The target is a methylated-DNA--protein-cysteine methyltransferase from a Saprospiraceae bacterium, a type of enzyme that repairs alkylated DNA. Its binding site combines helical surface with neighbouring loops, and the binder is a nanobody of 121 residues.

Target sequence: MQSPTYFDFISSPIGFWTVEANDSAITAIKYDKNKPHILINPSSITDRAKQQLIEYFDNERTTFDLPLNTSEYSSFYKAVWSAVEEIPYGKTSSYSQVAHHINNPKSVRAVGMANGKNPFPIIIPCHRVIGKDNSLTGYASGIKIKKWLLEHEGSIPVQKMLFE

Starting nanobody: QVQLVESGGGSVQAGGSLRLSCAASGVTGIIGRMGWFRQAPGKQREFVAAIIRSGSYTYYADSVKGRFTITRDNAKNTMYLQMDSLKPEDTAVYYCNARVREDPDTRDDYWGQGTQVTVSS

Backbone model:
């Protein structure tokens, strides 16, 4: 894995998102519920990613135009992430639909694993892959974040919390 | 270099049909997901339909399910939207969209200039 040279982060309604990049591409997006303690070293690429993420959280952007470095990942992981990228904003797909999309219908469990190992959350929209029964599993940043993102995109209704 | 050109828009009475086409040119990579969006006067652009690269899965806005059908012909780099049972609220400029990957790390969205669809009551 190539070490990142550039770092920055944004605040969002659900916490903080660190953007890591090299000279040519984004290398990771990382969630933190608390403000990260990092030495910021921005670049034009991290600036673009920050602006697009801000726009996404402000409901002003539904797709991303950013270079992503996937060179160190297996062909299977890249295939899964490529298929996940095709799921439109505000829509969802099942793990089995993704497995069929990559012409490997028996790989549903491995698809779930690859979806959970996504280094580019939000940009590669792994939160849009759900269980056939609408179960929310296999998200790297946790189920609460996945639910929030789906509600934000309007693909599931906002649920009221019930208190006693 | 990548250009998307819509065609097939026009005026039709409510209940009528139109078929939109979107032809892609200048593509040096892989065209992934293609889709249609629309924008009515004074409104935000909204999603209408999308189709994945293989053509085997499609997505529709709830407002058009059962009335619109999206298809694609990868040999011609062309996508189609069959619009049946048209309603006045379908009146909008329709934009085609394509996600193009020129290499494994690069991905860009391209948009057409739009085609007007007008449905009169």
């Amino acid at each position: 894995m190539q070490s990142p040279t550039y770092f920055d982060f944004i605040s969002s309604p659900i916490g903080f998102w660190t953007v890591e990049a090299n000279d040519s591409a984004i290398t990771a997006i990382k969630y933190d519920k608390n403000k990260p303690h990092i030495l910021i070293n921005p670049s034009s690429i991290t600036d673009r990613a920050k602006q697009q993420l801000i726009e996404y959280f402000d409901n002003e952007r539904t797709t991303f135009d950013l270079p992503l470095n996937t060179s160190e990942y297996s062909s299977f992981y890249k295939a899964v992430w490529s298929a996940v990228e095709e799921i439109p904003y505000g829509k969802t797909s099942s793990y089995s639909q993704v497995a069929h999309h990559i012409n490997n219908p028996k790989s549903v469990r491995a698809v779930g694993m690859a979806n959970g190992k996504n280094p580019f959350p939000i940009i590669i929209p792994c939160h849009r892959v759900i269980g056939k029964d609408n179960s929310l599993t296999g998200y790297a940043s946790g189920i609460k974040i996945k639910k929030w993102l789906l509600e934000h995109e309007g693909s599931i209704p906002v649920q009221k919390m019930l208190f006693e | 270099q990548v250009q998307l050109v819509e065609s097939g828009g026009g005026s039709v009475q409510a209940g009528g049909s139109l078929r939109l086409s979107c032809a892609a040119s200048g593509v040096t990579g892989i065209i992934g997901r293609m889709g249609w969006f629309r924008q009515a006067p004074g409104k935000q652009r909204e999603f209408v339909a999308a189709i994945i690269r293989s053509g085997s899965y499609t997505y529709y806005a709830d407002s058009v399910k059962g009335r619109f059908t999206i298809t694609r012909d990868n040999a011609k780099n062309t996508m189609y939207l069959q619009m049946d049972s048209l309603k006045p609220e379908d009146t909008a400029v329709y934009y085609c969209n394509a996600r193009v990957r020129e290499d494994p790390d690069t991905r860009d969205d391209y948009w057409g200039q739009g085609t007007q669809v007008t449905v009169s009551s």

Numbering runs sequentially along each chain, without an antibody numbering scheme. On the target, the helices contribute S82, E85, E86, Q97, H100 and H101, while the loops supply T63 to L68, T70, I87, P88, K91 to S93 and I124.

Every structure and outcome here is computed, a prediction about the interface rather than an assay result. Each variant is compared with the reference, the best design so far, which at first is the starting nanobody.

## Positions 50, 59 and 101

What happens when the binder takes A50Q and Y59W in CDR2 together with R101S in CDR3? The result is a large predicted loss. In the reference, A50 grazes the target's P88, Y59 rests against I87, P88 and K91 while hydrogen bonding to S93, and R101 hydrogen bonds to S82.

The variant cannot be placed reliably on the target, so its contacts are unknown. Larger side chains might crowd the P88 region, but no single change can be blamed, and none is kept.

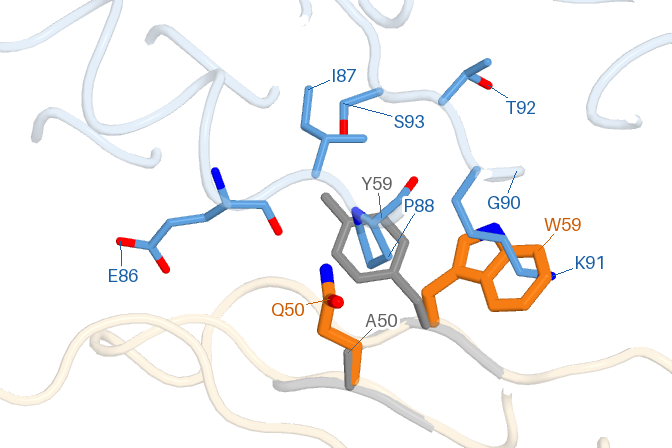
Y59W and A50Q laid onto the reference pose near target P88, K91 and S93, with old side chains gray, new ones orange and target residues blue. In every panel, a dashed line is a polar contact in that particular model; the discussion ignores those that don't recur across predictions.

## Position 108

How does reversing a charge in CDR3 with D108R turn out? It brings a clear predicted gain and becomes the reference. The binder's D108 sits close to the target's D65, putting negative charges side by side. R108 makes only slight contact with D65, so the benefit probably comes from replacing repulsion with a favorable charge nearby.

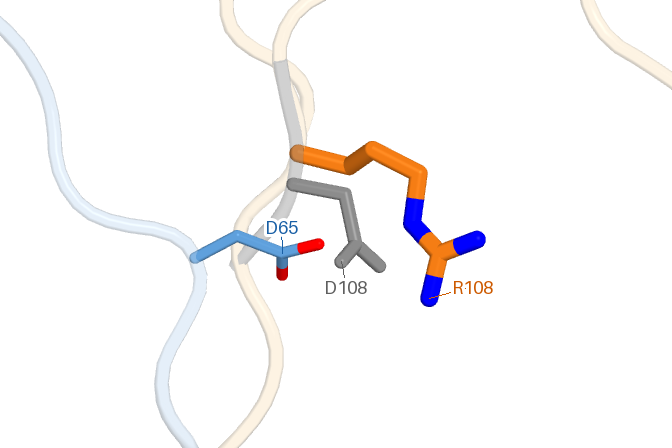
D108R beside target D65.

## Position 56

What does a longer side chain do in CDR2, as in S56R? This is a clear predicted gain, and R56 is carried forward. Serine only brushes the target's H100, whereas arginine lies against it. The extra reach likely lets the binder cover more of this histidine.

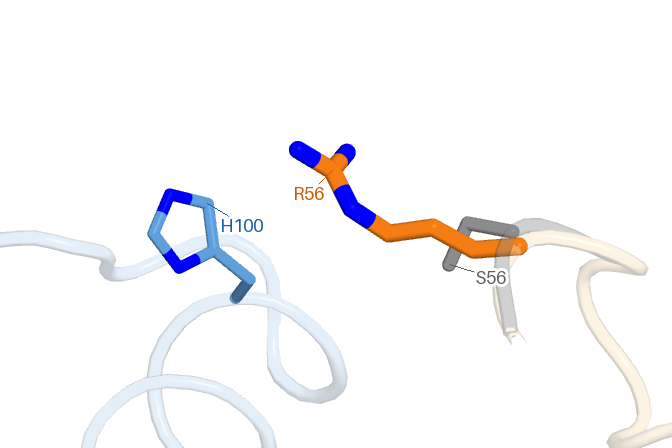
S56R beside target H100.

## Positions 104 to 106

What follows from changing three consecutive CDR3 residues with P104G, D105G and T106R? Together they give a clear predicted gain, and all enter the reference. P104 lightly touches the target's L68 and T70, while G104 grazes P67. G105 gives up the aspartate's packing against L68 but keeps the backbone hydrogen bond to it. T106 has no lasting contact, whereas R106 forms a salt bridge with D65.

Elsewhere in the binder, R99 gains a salt bridge to E85, R107 bonds backbone to backbone with L66, and R108 settles against D65. The glycines may let the loop fit more closely while the added positive charge suits this acidic surface, but the credit belongs to the group.

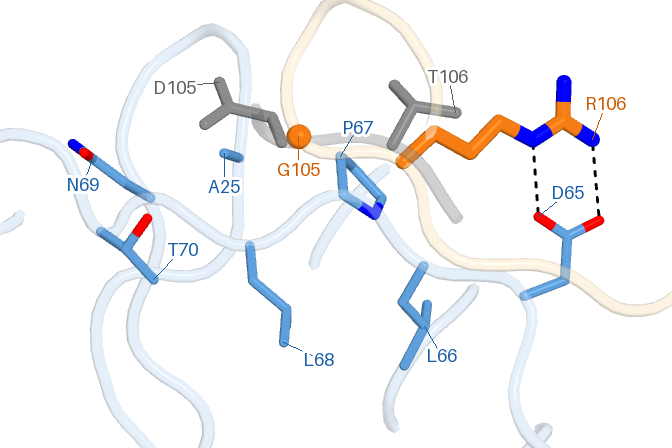
D105G and T106R alongside the target stretch from D65 to T70.

## An aromatic ring at 107

How does the binder fare with R107W in CDR3? A clear predicted loss follows, and arginine stays. R107 lies against the target's L68 and E85, forms a salt bridge with E85 and bonds to the L66 backbone. Tryptophan retains only the packing against E85, and the binder's G105 loses its bond to L68. A bulky neutral ring cannot pair with glutamate's charge, and it seems to disturb the neighbouring backbone too.

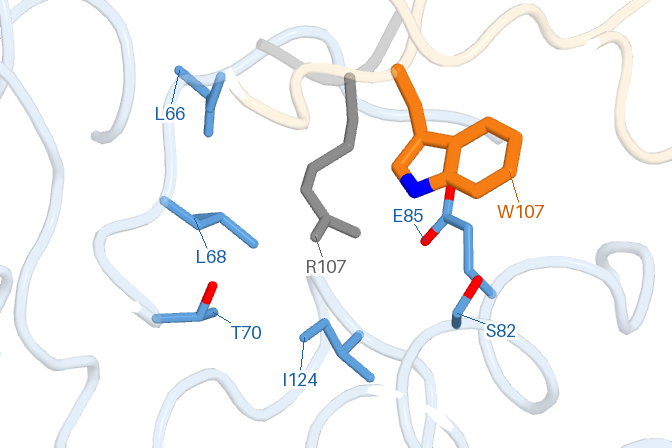
R107W among target L66, L68 and E85.

## Leucine at 57

What comes of trading an aromatic side chain for an aliphatic one with Y57L in CDR2? The predicted loss is large, so the reference stands. Y57 rests on the target's Q97 and H100, while leucine keeps only Q97.

The binder's R56 picks up contacts with H101 and N103, and Y59 with I87. However, R33 loses its bond to the E85 backbone, R107 its bond to L66, and R108 its packing against D65. The cost may lie in this wider rearrangement.

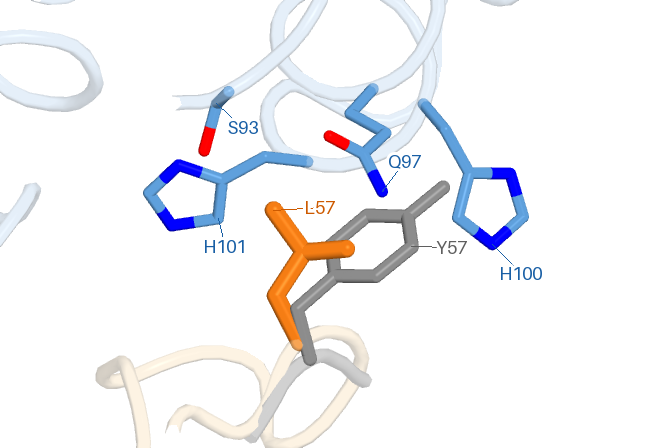
Y57L near target Q97, H100 and H101.

## Lysine at 107

Is one positive side chain equivalent to another in R107K? The swap produces a large predicted loss and is dropped. Lysine preserves the salt bridge with the target's E85 and adds a hydrogen bond to the F64 backbone. It gives up arginine's packing against L68 and E85 and the backbone bond to L66, and the binder's G105 again loses its bond to L68.

Charge alone therefore appears insufficient. Arginine's length and flat tip may help hold CDR3 along the target's loop.

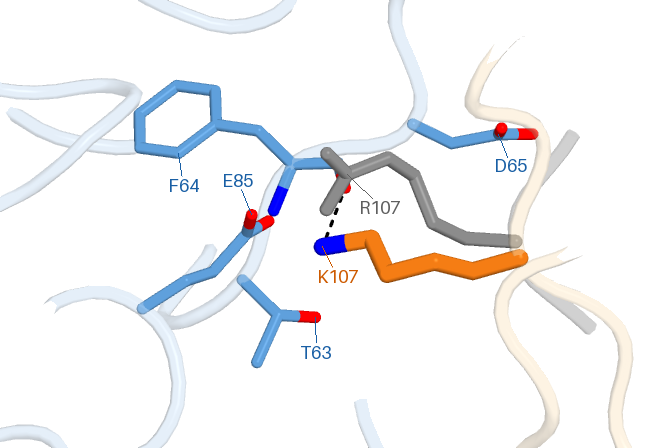
R107K near target F64, D65 and E85, with the old binder laid onto the new pose.

## Glutamine at 59

What is the effect of Y59Q by itself? It causes a large predicted loss, and tyrosine is retained. This CDR2 residue lies against the target's P88 and K91 and hydrogen bonds to S93. With glutamine, no dependable binding arrangement emerges. Glutamine can make hydrogen bonds, but it probably cannot replace a broad ring that covers the proline and carries a hydroxyl out to the serine.

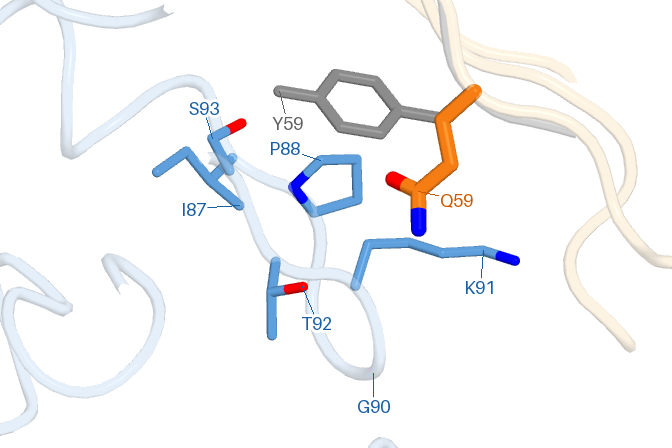
Y59Q laid onto the reference pose near target P88, K91 and S93.

## Positions 59, 99 and 101

How do three hydrophobic replacements, Y59I, R99L and R101L, work out? They add up to a large predicted loss and are discarded. Besides the contacts of Y59, the reference has R99 bonded to the target's F64 backbone and paired with E85, while R101 only skims S82, E85 and E86.

The variant's position on the target is too uncertain to read. These side chains cannot supply the original hydrogen bonds or charge, although their separate effects remain unresolved.

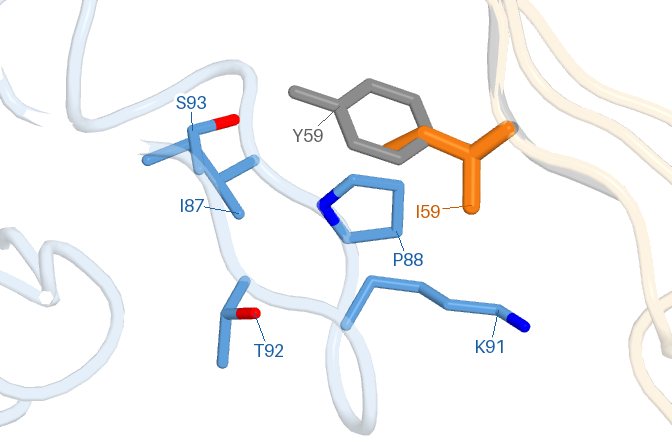
Y59I laid onto the reference pose near target P88, K91 and S93.

## Position 53

What does R53L do at a CDR2 residue that bonds through its backbone? The outcome is a large predicted loss, leaving R53 in place. Its backbone hydrogen bonds to the target's E86, which leucine could in principle do as well, yet the variant has no trustworthy placement. The contacts do not explain this, though positive charge near E86 may matter.

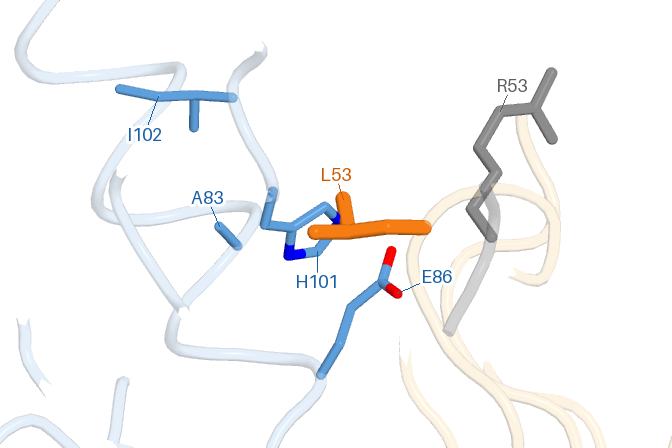
R53L laid onto the reference pose near target E86 and H101.

## Positions 33, 59 and 105

Where does the combination of R33S, Y59F and G105D lead? It ends in a large predicted loss, and the reference is unchanged. In CDR1, R33 bonds to the backbone of the target's E85 and E86 and rests against E86 and P88; serine keeps only the packing with E86. F59 still covers P88 and K91 but lacks the hydroxyl that bonds to S93.

D105 keeps the L68 backbone bond, adds packing there and hydrogen bonds to T70. Meanwhile the binder's R106 loses its salt bridge to D65, R108 its packing there, and R107 its bond to L66. The new local contacts apparently cannot offset the combined losses.

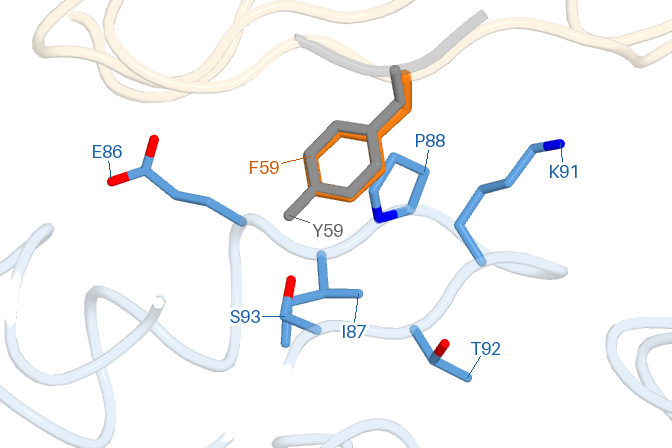
Y59F near target P88, K91 and S93.

## Positions 59, 104 and 109

What about Y59W, now accompanied by G104R and D109T? This combination also yields a large predicted loss and is set aside. W59 still lies on the target's P88 and K91 but bonds to the T92 backbone instead of S93. R104 finds no stable partner where glycine grazes P67, and T109 keeps the aspartate's hydrogen bond to T63 without its packing.

The binder's R56 also leaves H100, and the salt bridge from R106 to D65 disappears. Any of the changes could contribute.

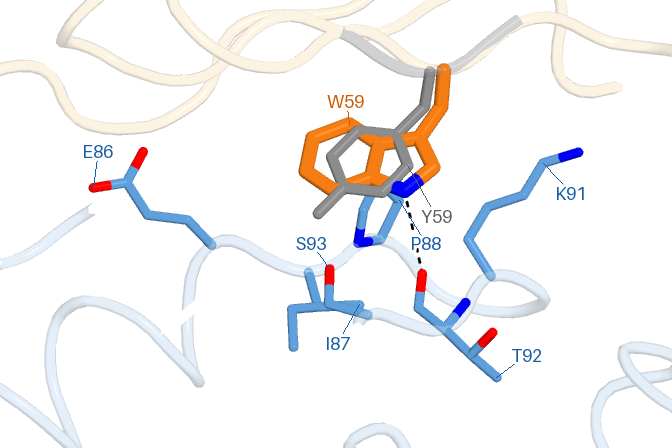
Y59W near target P88, K91, T92 and S93.

## Serine at 57

What happens when this CDR2 side chain shrinks with Y57S? The prediction is essentially unchanged, and the reference keeps Y57. Serine leaves the target's H100 and only grazes Q97, and the binder's Y59 loses its bond to S93. However, the binder's S54 now rests against H101 and hydrogen bonds to it, which may compensate.

Since leucine does much worse than serine, losing the ring cannot be the whole explanation for Y57L. How the surrounding residues adjust seems to matter more.

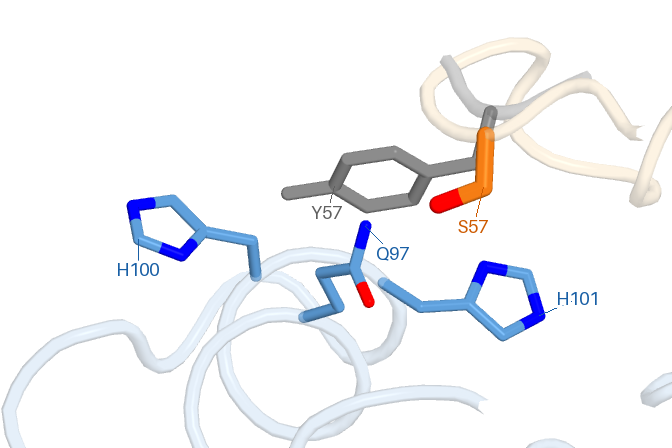
Y57S near target Q97, H100 and H101.

## Threonine at 107

How does a short polar residue perform in R107T? The variant suffers a large predicted loss and is not kept. Threonine holds none of arginine's contacts with the target's L66, L68 and E85. The binder shifts, and its R33 loses the bond to the E85 backbone. Taken with tryptophan and lysine, this suggests that the position needs arginine's shape and charge together.

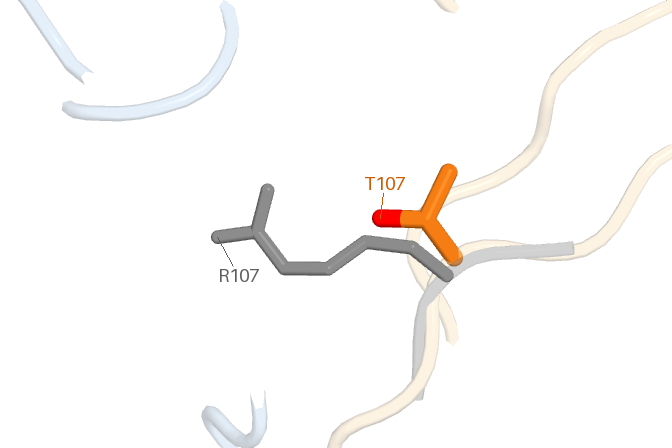
R107T with the old binder laid onto the new pose, and no target residue near enough to be drawn.

## Position 33

What does the neutral but polar R33Q do in CDR1? A large predicted loss results, so arginine remains. Glutamine still hydrogen bonds with the target's E86, but loses the E85 backbone bond and the packing against E86 and P88.

Although the binder's Y57 gains contact with H101, R107 loses its bond to L66 and R108 loses both its packing and its salt bridge with D65. R33 may help set the position from which CDR3 reaches its partners.

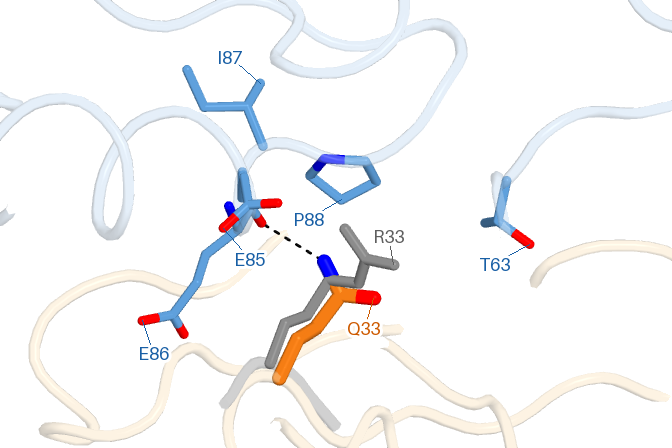
R33Q near target E85, E86 and P88.

## Position 99

What is the consequence of shortening a CDR3 side chain with R99S? It is a large predicted loss, and the change is dropped. R99 links the target's F64 backbone with E85, whereas serine holds on to neither. The binder's R101 forms its own salt bridge to E85, but G105 and R107 lose their backbone bonds, and R107 leaves L68. Replacing the charge pair evidently does not replace the support R99 seems to give the loop.

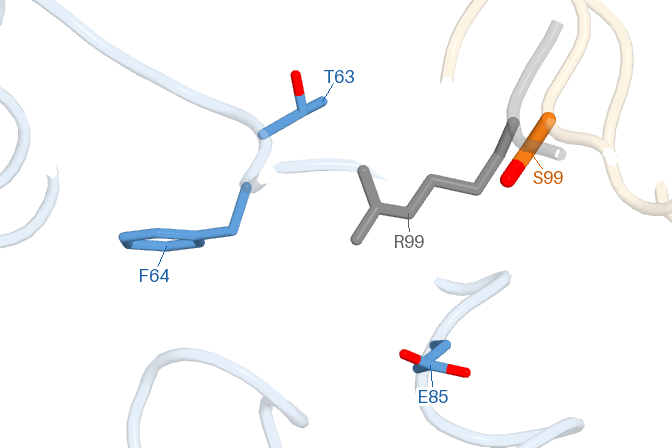
R99S near target T63, F64 and E85.

## What this target wants

The best design carries S56R, P104G, D105G, T106R and D108R. It shows a large predicted gain over the start, with a confidently modelled interface.

Final nanobody: QVQLVESGGGSVQAGGSLRLSCAASGVTGIIGRMGWFRQAPGKQREFVAAIIRSGRYTYYADSVKGRFTITRDNAKNTMYLQMDSLKPEDTAVYYCNARVREDGGRRRDYWGQGTQVTVSS

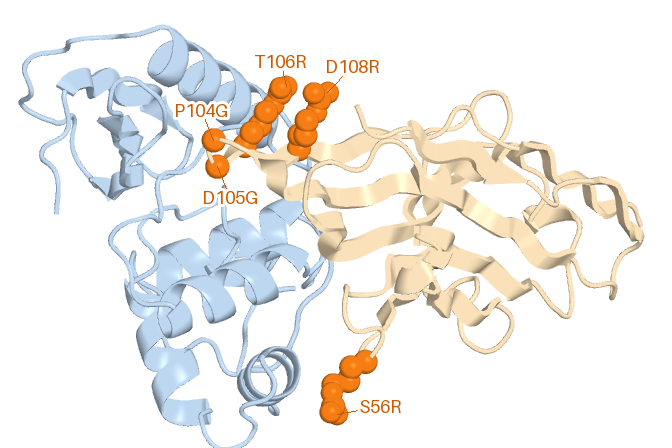
The whole final complex, with the target pale blue, the binder pale orange and side chains that differ from the start shown as orange spheres.

The predictions favor arginines facing the target's acidic residues: binder R106 and R108 at D65, R99 and R107 at E85, and R33 and R53 around E86. They also favor a CDR3 that bonds backbone to backbone with L66 and L68, as it does with glycines at 104 and 105, while D109 meets T63.

In CDR2, the preference is for tyrosine at 59 against the target's P88 and K91, and the long R56 against H100. Position 57 accepts tyrosine or serine, but not leucine. The binder's I52 and framework residues F47 and Y60 also contact the target, though they are untested.

The changes to avoid are an acidic residue at 108 beside D65 and neutral replacements for the arginines at 33, 53, 99 and 107. At 107, even lysine brings a predicted loss, because keeping a salt bridge appears to count for little when the surrounding packing and backbone bonds give way.